The starting design was a 90-residue helical minibinder set against a heme-degrading domain-containing protein from Aurantimicrobium. All structures and binding outcomes here were computed, and none came from an experiment.

Target sequence: MADQPELLADVAELETQLAELRFESLSHEDALALGMDLAARAEERNWPLAVSVFLGDQHVFRYACPGTSSENDDWIERKRKTVYKFQEPSFLVGQRLISQGKHFHTETGLDQSFAAHGGGFPLFVGDEFVGAVIASGVPQQDDHAIVVEALRAALDGE

Starting binder sequence: LERLTQKERNRRRREMARSGKIDATLFEMLNDLENLFIVLAVNAKNGNKEGVKETIEMIIDALDDIFDYAEEHGLEVPVVEIVNMLLDVL

Computed backbone of the complex, before any changes:
């Protein structure tokens, strides 16, 4: 059990991110700033990334970098459904099961309207789940990492 | 066969996405295939023979879906990258 495949994400690190990347408060203006910062990071890298931020059921921010399409929005919605159901990063949901030798759709019985790929992250105010920030368009490790970068930056400014 | 690190493979996949050589759906199908290769490796290392068999069946289905999708949409499947993903878990 100590020896894991190289491609497997560090599940303990993902769990730490979930526990630590939480806001004291998160207004609509804060959500806008988070989304704008994430979009700027993607644009600077010339990544074909689509970005969305939700507070509850409200779609409060959306940006689509050049090279994306409505298919990226479809994948964002699939990742959002996973984040809302499990209140965990979509990457963590998938990678935890994979570390146990299980695959998301087979183990959960959930249909293809859910995706357990990197890129979705729950927004918490303290212990309260309030929404999600989601990205789609690059490898799942990069989708997840760029979202975490933006969250860390937003929290540093708190 | 050129051996690539995960970071190098991810850079190449980002370049393919930017250039339009793969679309968003094919990209996410490749993410899922990579996940299945990892599941395969985990089950193999744990001695779970039934899990290995089930995972191989899922990999075959995923590959069928990837090739069918690519043909329908006029896309090319990045076979060298897929083989490198598999080799990285072995």

The binder's helix 2 supplied most of the interface. At one end, its T25 and E28 reached into a polar region around target E71, W75, K79 and H117. Further along, binder N35 hydrogen-bonded to target Q95 and Q140, while binder I38, V39 and V42 covered a more hydrophobic surface including target P5, L7, L8, I98 and G101. Helix 1 lay beside the target loop carrying V138 and P139, with binder R14 forming a salt bridge to target D142.

Each variant was built on the current lead, meaning the best design at that point, and compared with it.

## Variant 1: R14K

Predicted affinity increased with R14K in helix 1, and this variant became the current lead. Lysine kept the arginine's contacts with target W47, V138 and P139 and its salt bridge to D142, and also rested against that aspartate. Elsewhere, binder R18 reached target P48 and binder N31 gained a hydrogen bond to the target Q140 backbone, while binder N10 lost its bond to target Q141. The benefit may have come from these small adjustments rather than from lysine itself.

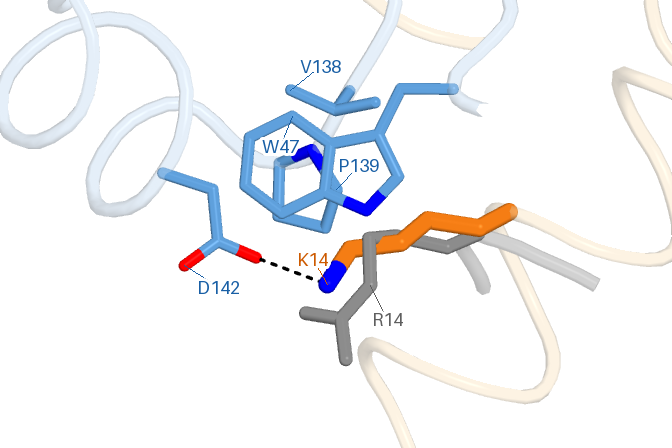
R14K beside target W47, V138, P139 and D142, with the old side chain in gray, the new one in orange and target residues in blue. In every panel, a dashed line is a polar contact in that particular model; only those that persist from model to model count as bonds in the text.

## Variant 2: Q6R

Q6R, early in helix 1, left predicted affinity about the same and was not kept. Glutamine and arginine both lay against target L7, and the added positive charge found no steady partner.

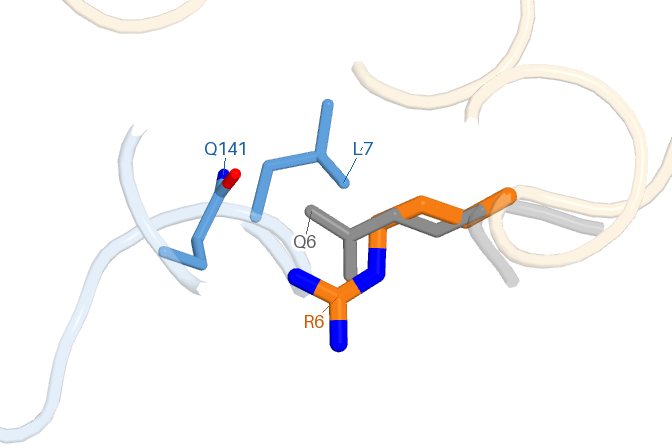
Q6R with target L7 and Q141.

## Variant 3: N10Y and N31M

Combining N10Y in helix 1 with N31M in helix 2 made little difference to predicted affinity, so the lead stood. The tyrosine retained contact with target P139 and added hydrogen bonds to target Q141 and D142. The methionine touched target P139 but gave up the asparagine's contacts with target H117 and Q140, including the backbone hydrogen bond. Binder K14 also lost touch with target W47 and V138. Gains and losses may have cancelled, though neither mutation was tested alone.

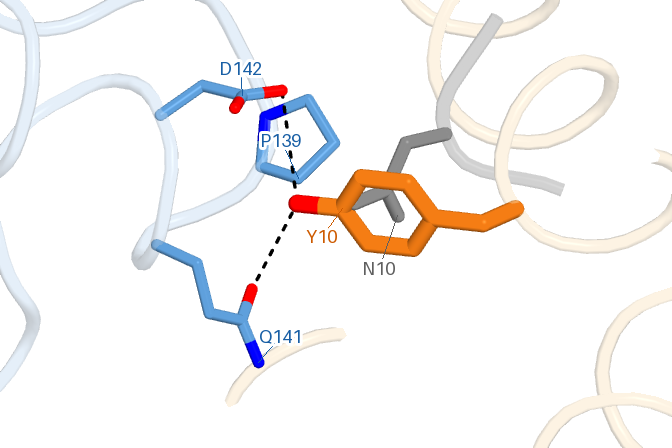
N10Y with target P139, Q141 and D142.

## Variant 4: D23Y

Predicted affinity held level with D23Y, in the loop before helix 2, and the mutation was dropped. Neither side chain made a lasting contact with the target. Removing a negative charge near target E71 might look useful, but this position apparently had little influence.

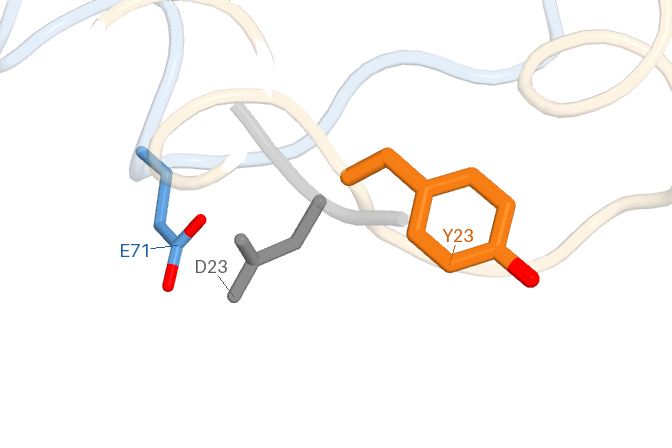
D23Y near target E71.

## Variant 5: V89A

With V89A in helix 4, predicted affinity was essentially unchanged, and the lead kept valine. Valine sat against target L7, whereas the smaller alanine only grazed target P5 and L7. That peripheral hydrophobic contact seemed dispensable.

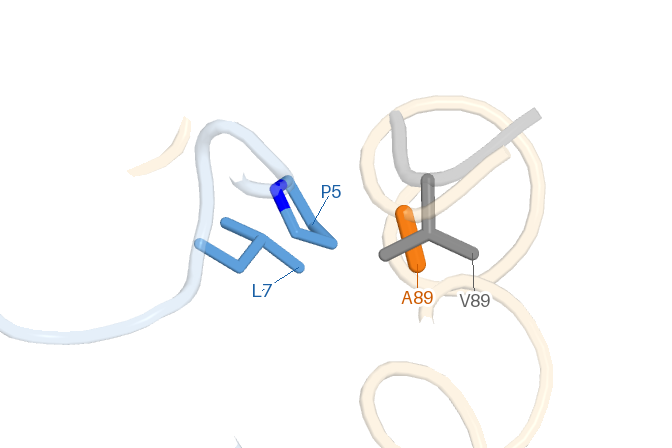
V89A with target P5 and L7.

## Variant 6: Q6S

Q6S had no appreciable effect on predicted affinity and was set aside. The short serine lost the glutamine's contact with target L7. Taken with Q6R, this suggested that binder position 6 contributed little, whether its side chain was long or short.

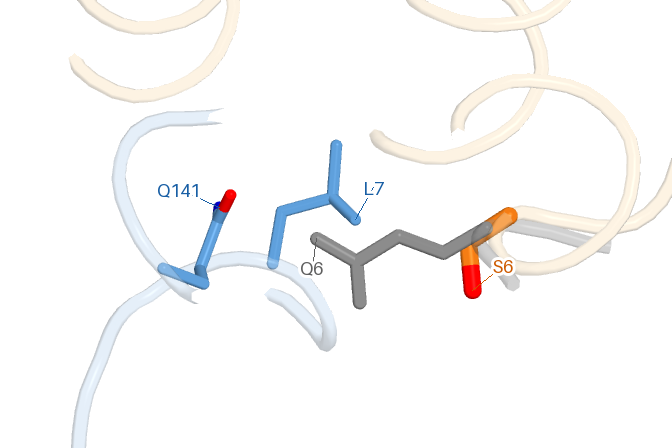
Q6S with target L7 and Q141.

## Variant 7: N10K

Predicted affinity stayed about the same with N10K, leaving the lead in place. Lysine kept the contact with target P139 and added a salt bridge to target D142. That aspartate was already paired with binder K14, so another positive partner may have offered too little to offset the cost of shedding its surrounding water.

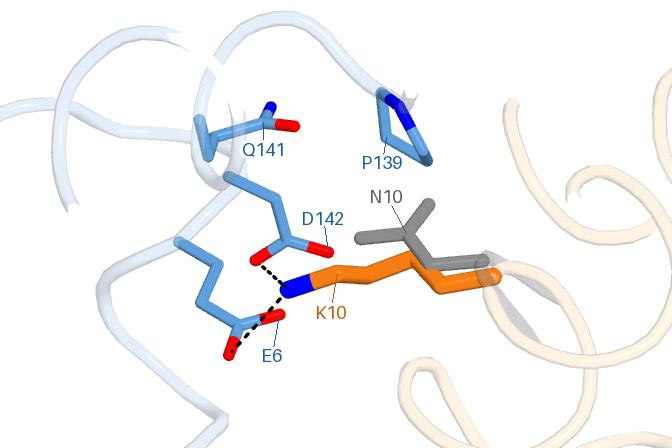
N10K with target E6, P139, Q141 and D142.

## Variant 8: E28R

Predicted affinity was far lower with E28R in helix 2, and the mutation was rejected. Glutamate had formed a salt bridge with target K79 and hydrogen bonds with target H117 and S136. Arginine lay against target W75 and H117 but made none of those bonds, and it brought a positive charge close to target R78. Binder N31 and E34 also lost their hydrogen bonds to target Q140 and Q141, respectively. The pocket appeared to suit a negatively charged hydrogen-bond acceptor, even with target D143 nearby.

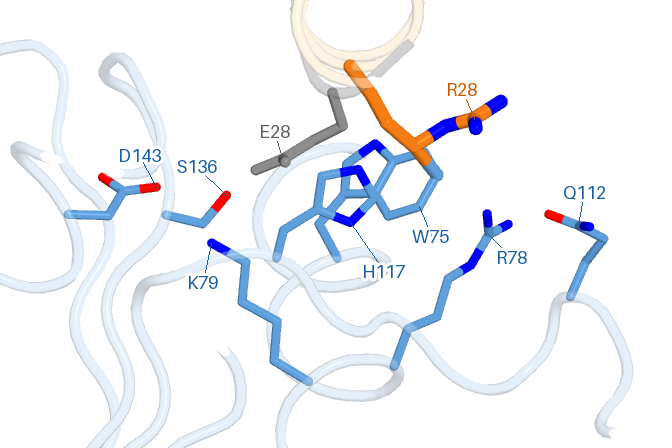
E28R among target W75, R78, K79, H117, S136 and D143.

## Variant 9: R18T and N35H

R18T in helix 1 together with N35H in helix 2 decreased predicted affinity, and neither was carried forward. Threonine still touched target P48 but lost the arginine's hydrogen bond to the target N46 backbone. Histidine preserved the contact with target I98 and the hydrogen bond to target Q140, but not the bond to target Q95. Binder E28 and N31 also lost bonds to target S136 and Q140, respectively. A thinner polar network was a plausible cause, but the cost could not be assigned to either mutation.

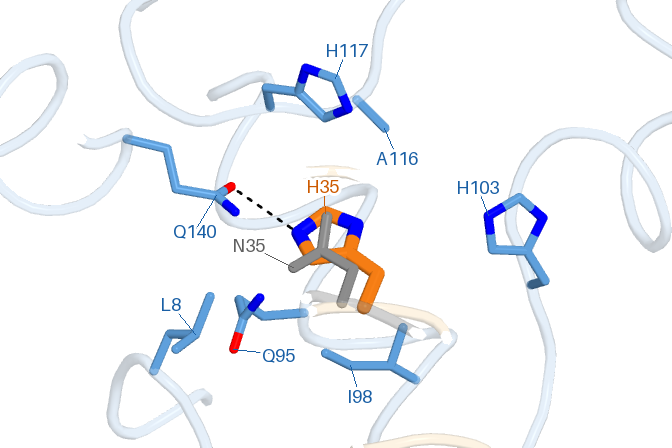
N35H with target Q95, I98, H117 and Q140.

## Variant 10: V42I

V42I, late in helix 2, gave similar predicted affinity and was not adopted. Isoleucine stayed against target G101 and reached target I98 and S99, while losing the valine's contact with target P5. The extra carbon seemed to exchange one small patch for another.

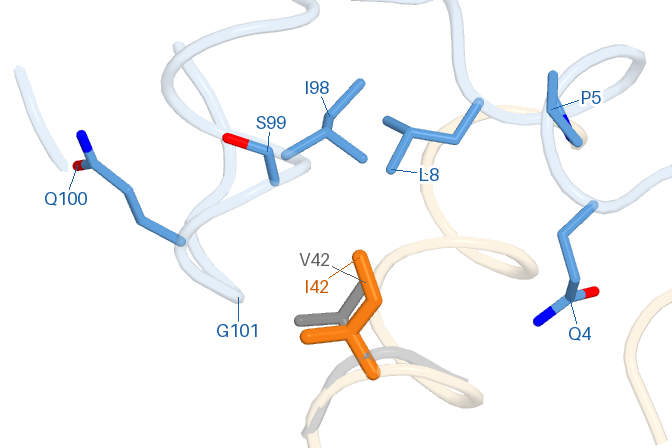
V42I with target P5, I98, S99 and G101.

## Variant 11: V42I and M58L

Pairing V42I with M58L in helix 3 also left predicted affinity, and the lead, unchanged. This time isoleucine added target I98 and S99 without giving up target P5. Leucine, however, lost the methionine's contact with target H103 and only brushed target T106. Since V42I alone was neutral, both changes were probably just tolerated.

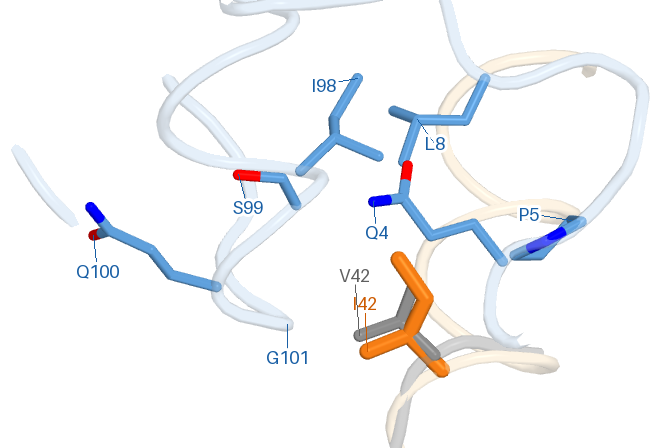
V42I in the double mutant, with target P5, I98, S99 and G101.

## Variant 12: K14R and D23N

Predicted affinity hardly moved when K14R was combined with D23N, and the pair was not kept. The restored arginine maintained the salt bridge to target D142 and the contacts with target W47, V138 and P139. Asparagine added a hydrogen bond to target E71. That bond could have offset a small cost from arginine, or both mutations could have been neutral.

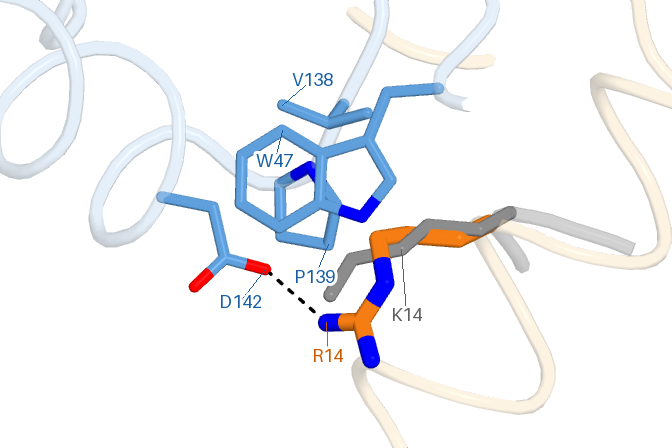
K14R with target W47, V138, P139 and D142.

## Variant 13: V39M

Predicted affinity was higher with V39M in helix 2, making this variant the current lead. Methionine retained the valine's contacts with target I98, G101 and K102 and extended to target H103, although binder V42 lost touch with target G101. A longer, flexible hydrophobic side chain probably followed this target loop better than a short, branched one.

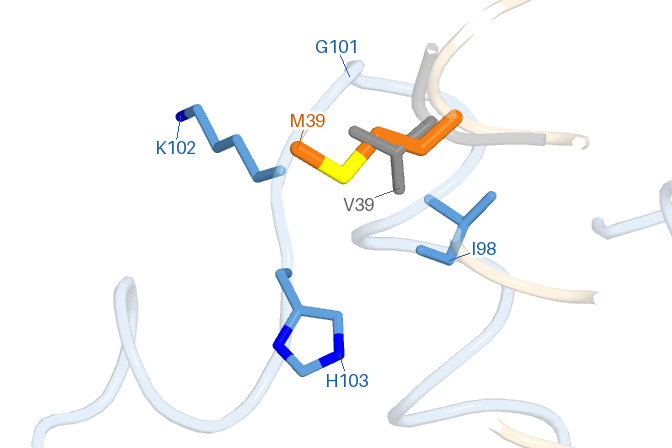
V39M with target I98, G101, K102 and H103.

## Variant 14: R13L

R13L in helix 1 increased predicted affinity and joined R14K and V39M in the current lead. Arginine had rested on target P139, while leucine made no consistent target contact, so the contacts did not explain the gain. Removing a charge from an arginine-rich helix might have helped the binder hold its shape, but that was only a possibility.

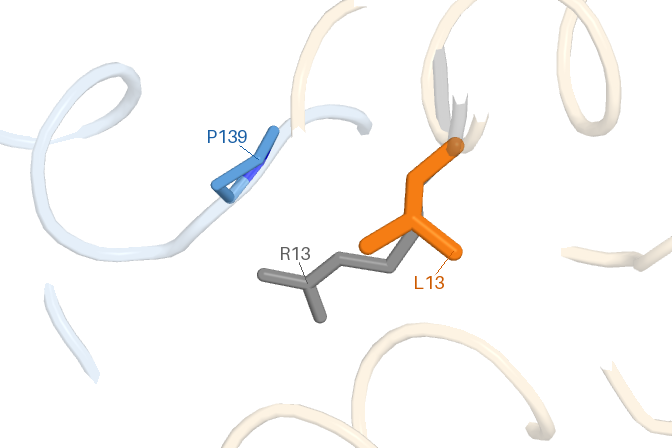
R13L near target P139.

## Variant 15: A17Y

Predicted affinity decreased sharply with A17Y in helix 1, so alanine stayed. Alanine had made only glancing contact with target P48, G67 and G137. Tyrosine pressed against target P48 and G137 and hydrogen-bonded to target N72, while binder R18 lost its contact with target P48. Despite the added interactions, the ring was probably too bulky for the space between these target loops.

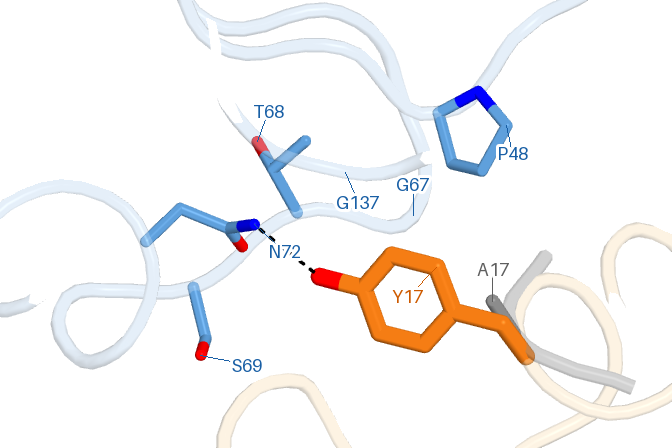
A17Y among target P48, G67, N72 and G137.

## Variant 16: K14R

On its own, K14R produced no clear change in predicted affinity, and the lead kept lysine. Both side chains lay along target W47, V138 and P139 and formed the salt bridge to target D142. The advantage lysine showed in variant 1 therefore seemed to depend on the surrounding sequence.

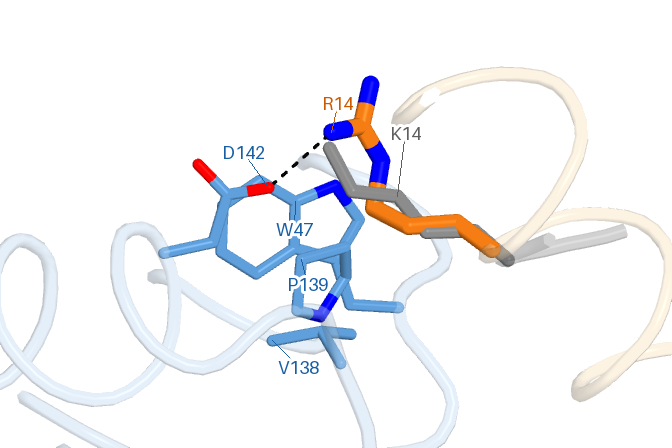
K14R beside target W47, V138, P139 and D142.

## Variant 17: K14R and F27M

With K14R plus F27M in helix 2, predicted affinity was higher, and both mutations entered the lead. Arginine made the same contacts as lysine. Methionine kept the phenylalanine's contacts with target V138 and P139 but no longer touched target G137. Elsewhere, binder N10 regained its hydrogen bond to target Q141, binder L13 reached target P139 and binder V42 returned to target G101, while binder K45 lost a bond to the target D3 backbone.

Because K14R alone was neutral in the same lead, F27M was the likely source of the gain, though it may have needed the arginine. Replacing a rigid ring with a flexible chain perhaps let both helices settle better around the target loop.

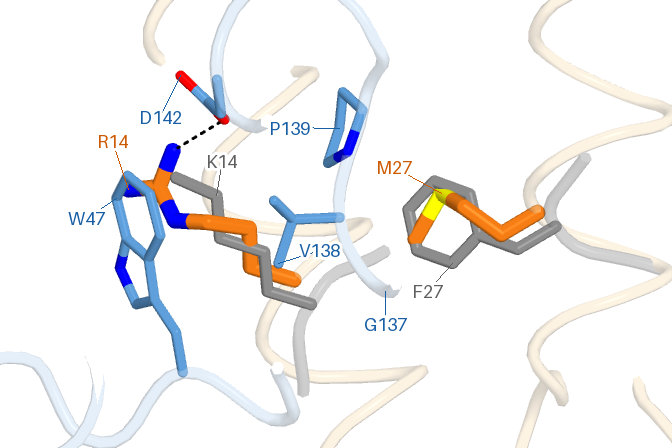
K14R and F27M with target W47, G137, V138, P139 and D142.

## The final design and the target's preferences

Variant 17 was the best design overall, with a confidently modelled interface and far higher predicted affinity than the start. It differed from the start by R13L, F27M and V39M, since position 14 had returned to arginine.

Final binder sequence: LERLTQKERNRRLREMARSGKIDATLMEMLNDLENLFIMLAVNAKNGNKEGVKETIEMIIDALDDIFDYAEEHGLEVPVVEIVNMLLDVL

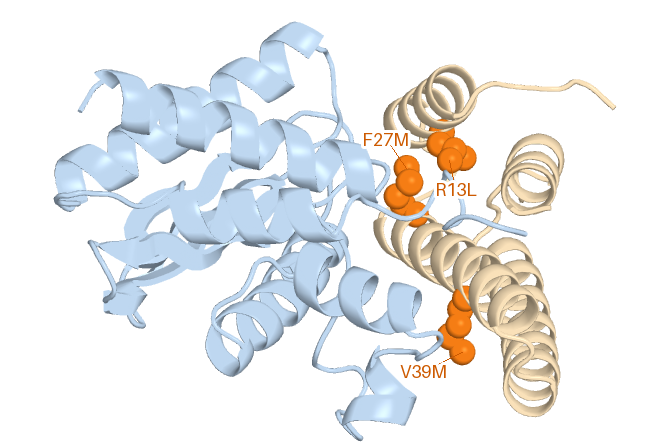
The final complex, with the target in pale blue, the binder in pale orange and side chains that differ from the start as orange spheres.

The predictions favored a binder that kept its polar anchors: glutamate at position 28 facing target K79 and H117, and arginine or lysine at 14 facing target D142. They also supported retaining binder R18 and N35, although these were only changed together. Around those anchors, flexible hydrophobic side chains were preferred, with methionine at 39 against the target loop from G101 to H103 and, probably, methionine at 27 against target V138 and P139. Leucine was favored over arginine at 13, for unclear reasons. Binder T25 and I38 also sat in the interface but were never varied.

The changes to avoid were a positive charge at binder position 28 and a bulky ring at 17. The substitutions tried at 6, 10, 23, 42, 58 and 89 made little difference to predicted affinity, even when they added a hydrogen bond or salt bridge.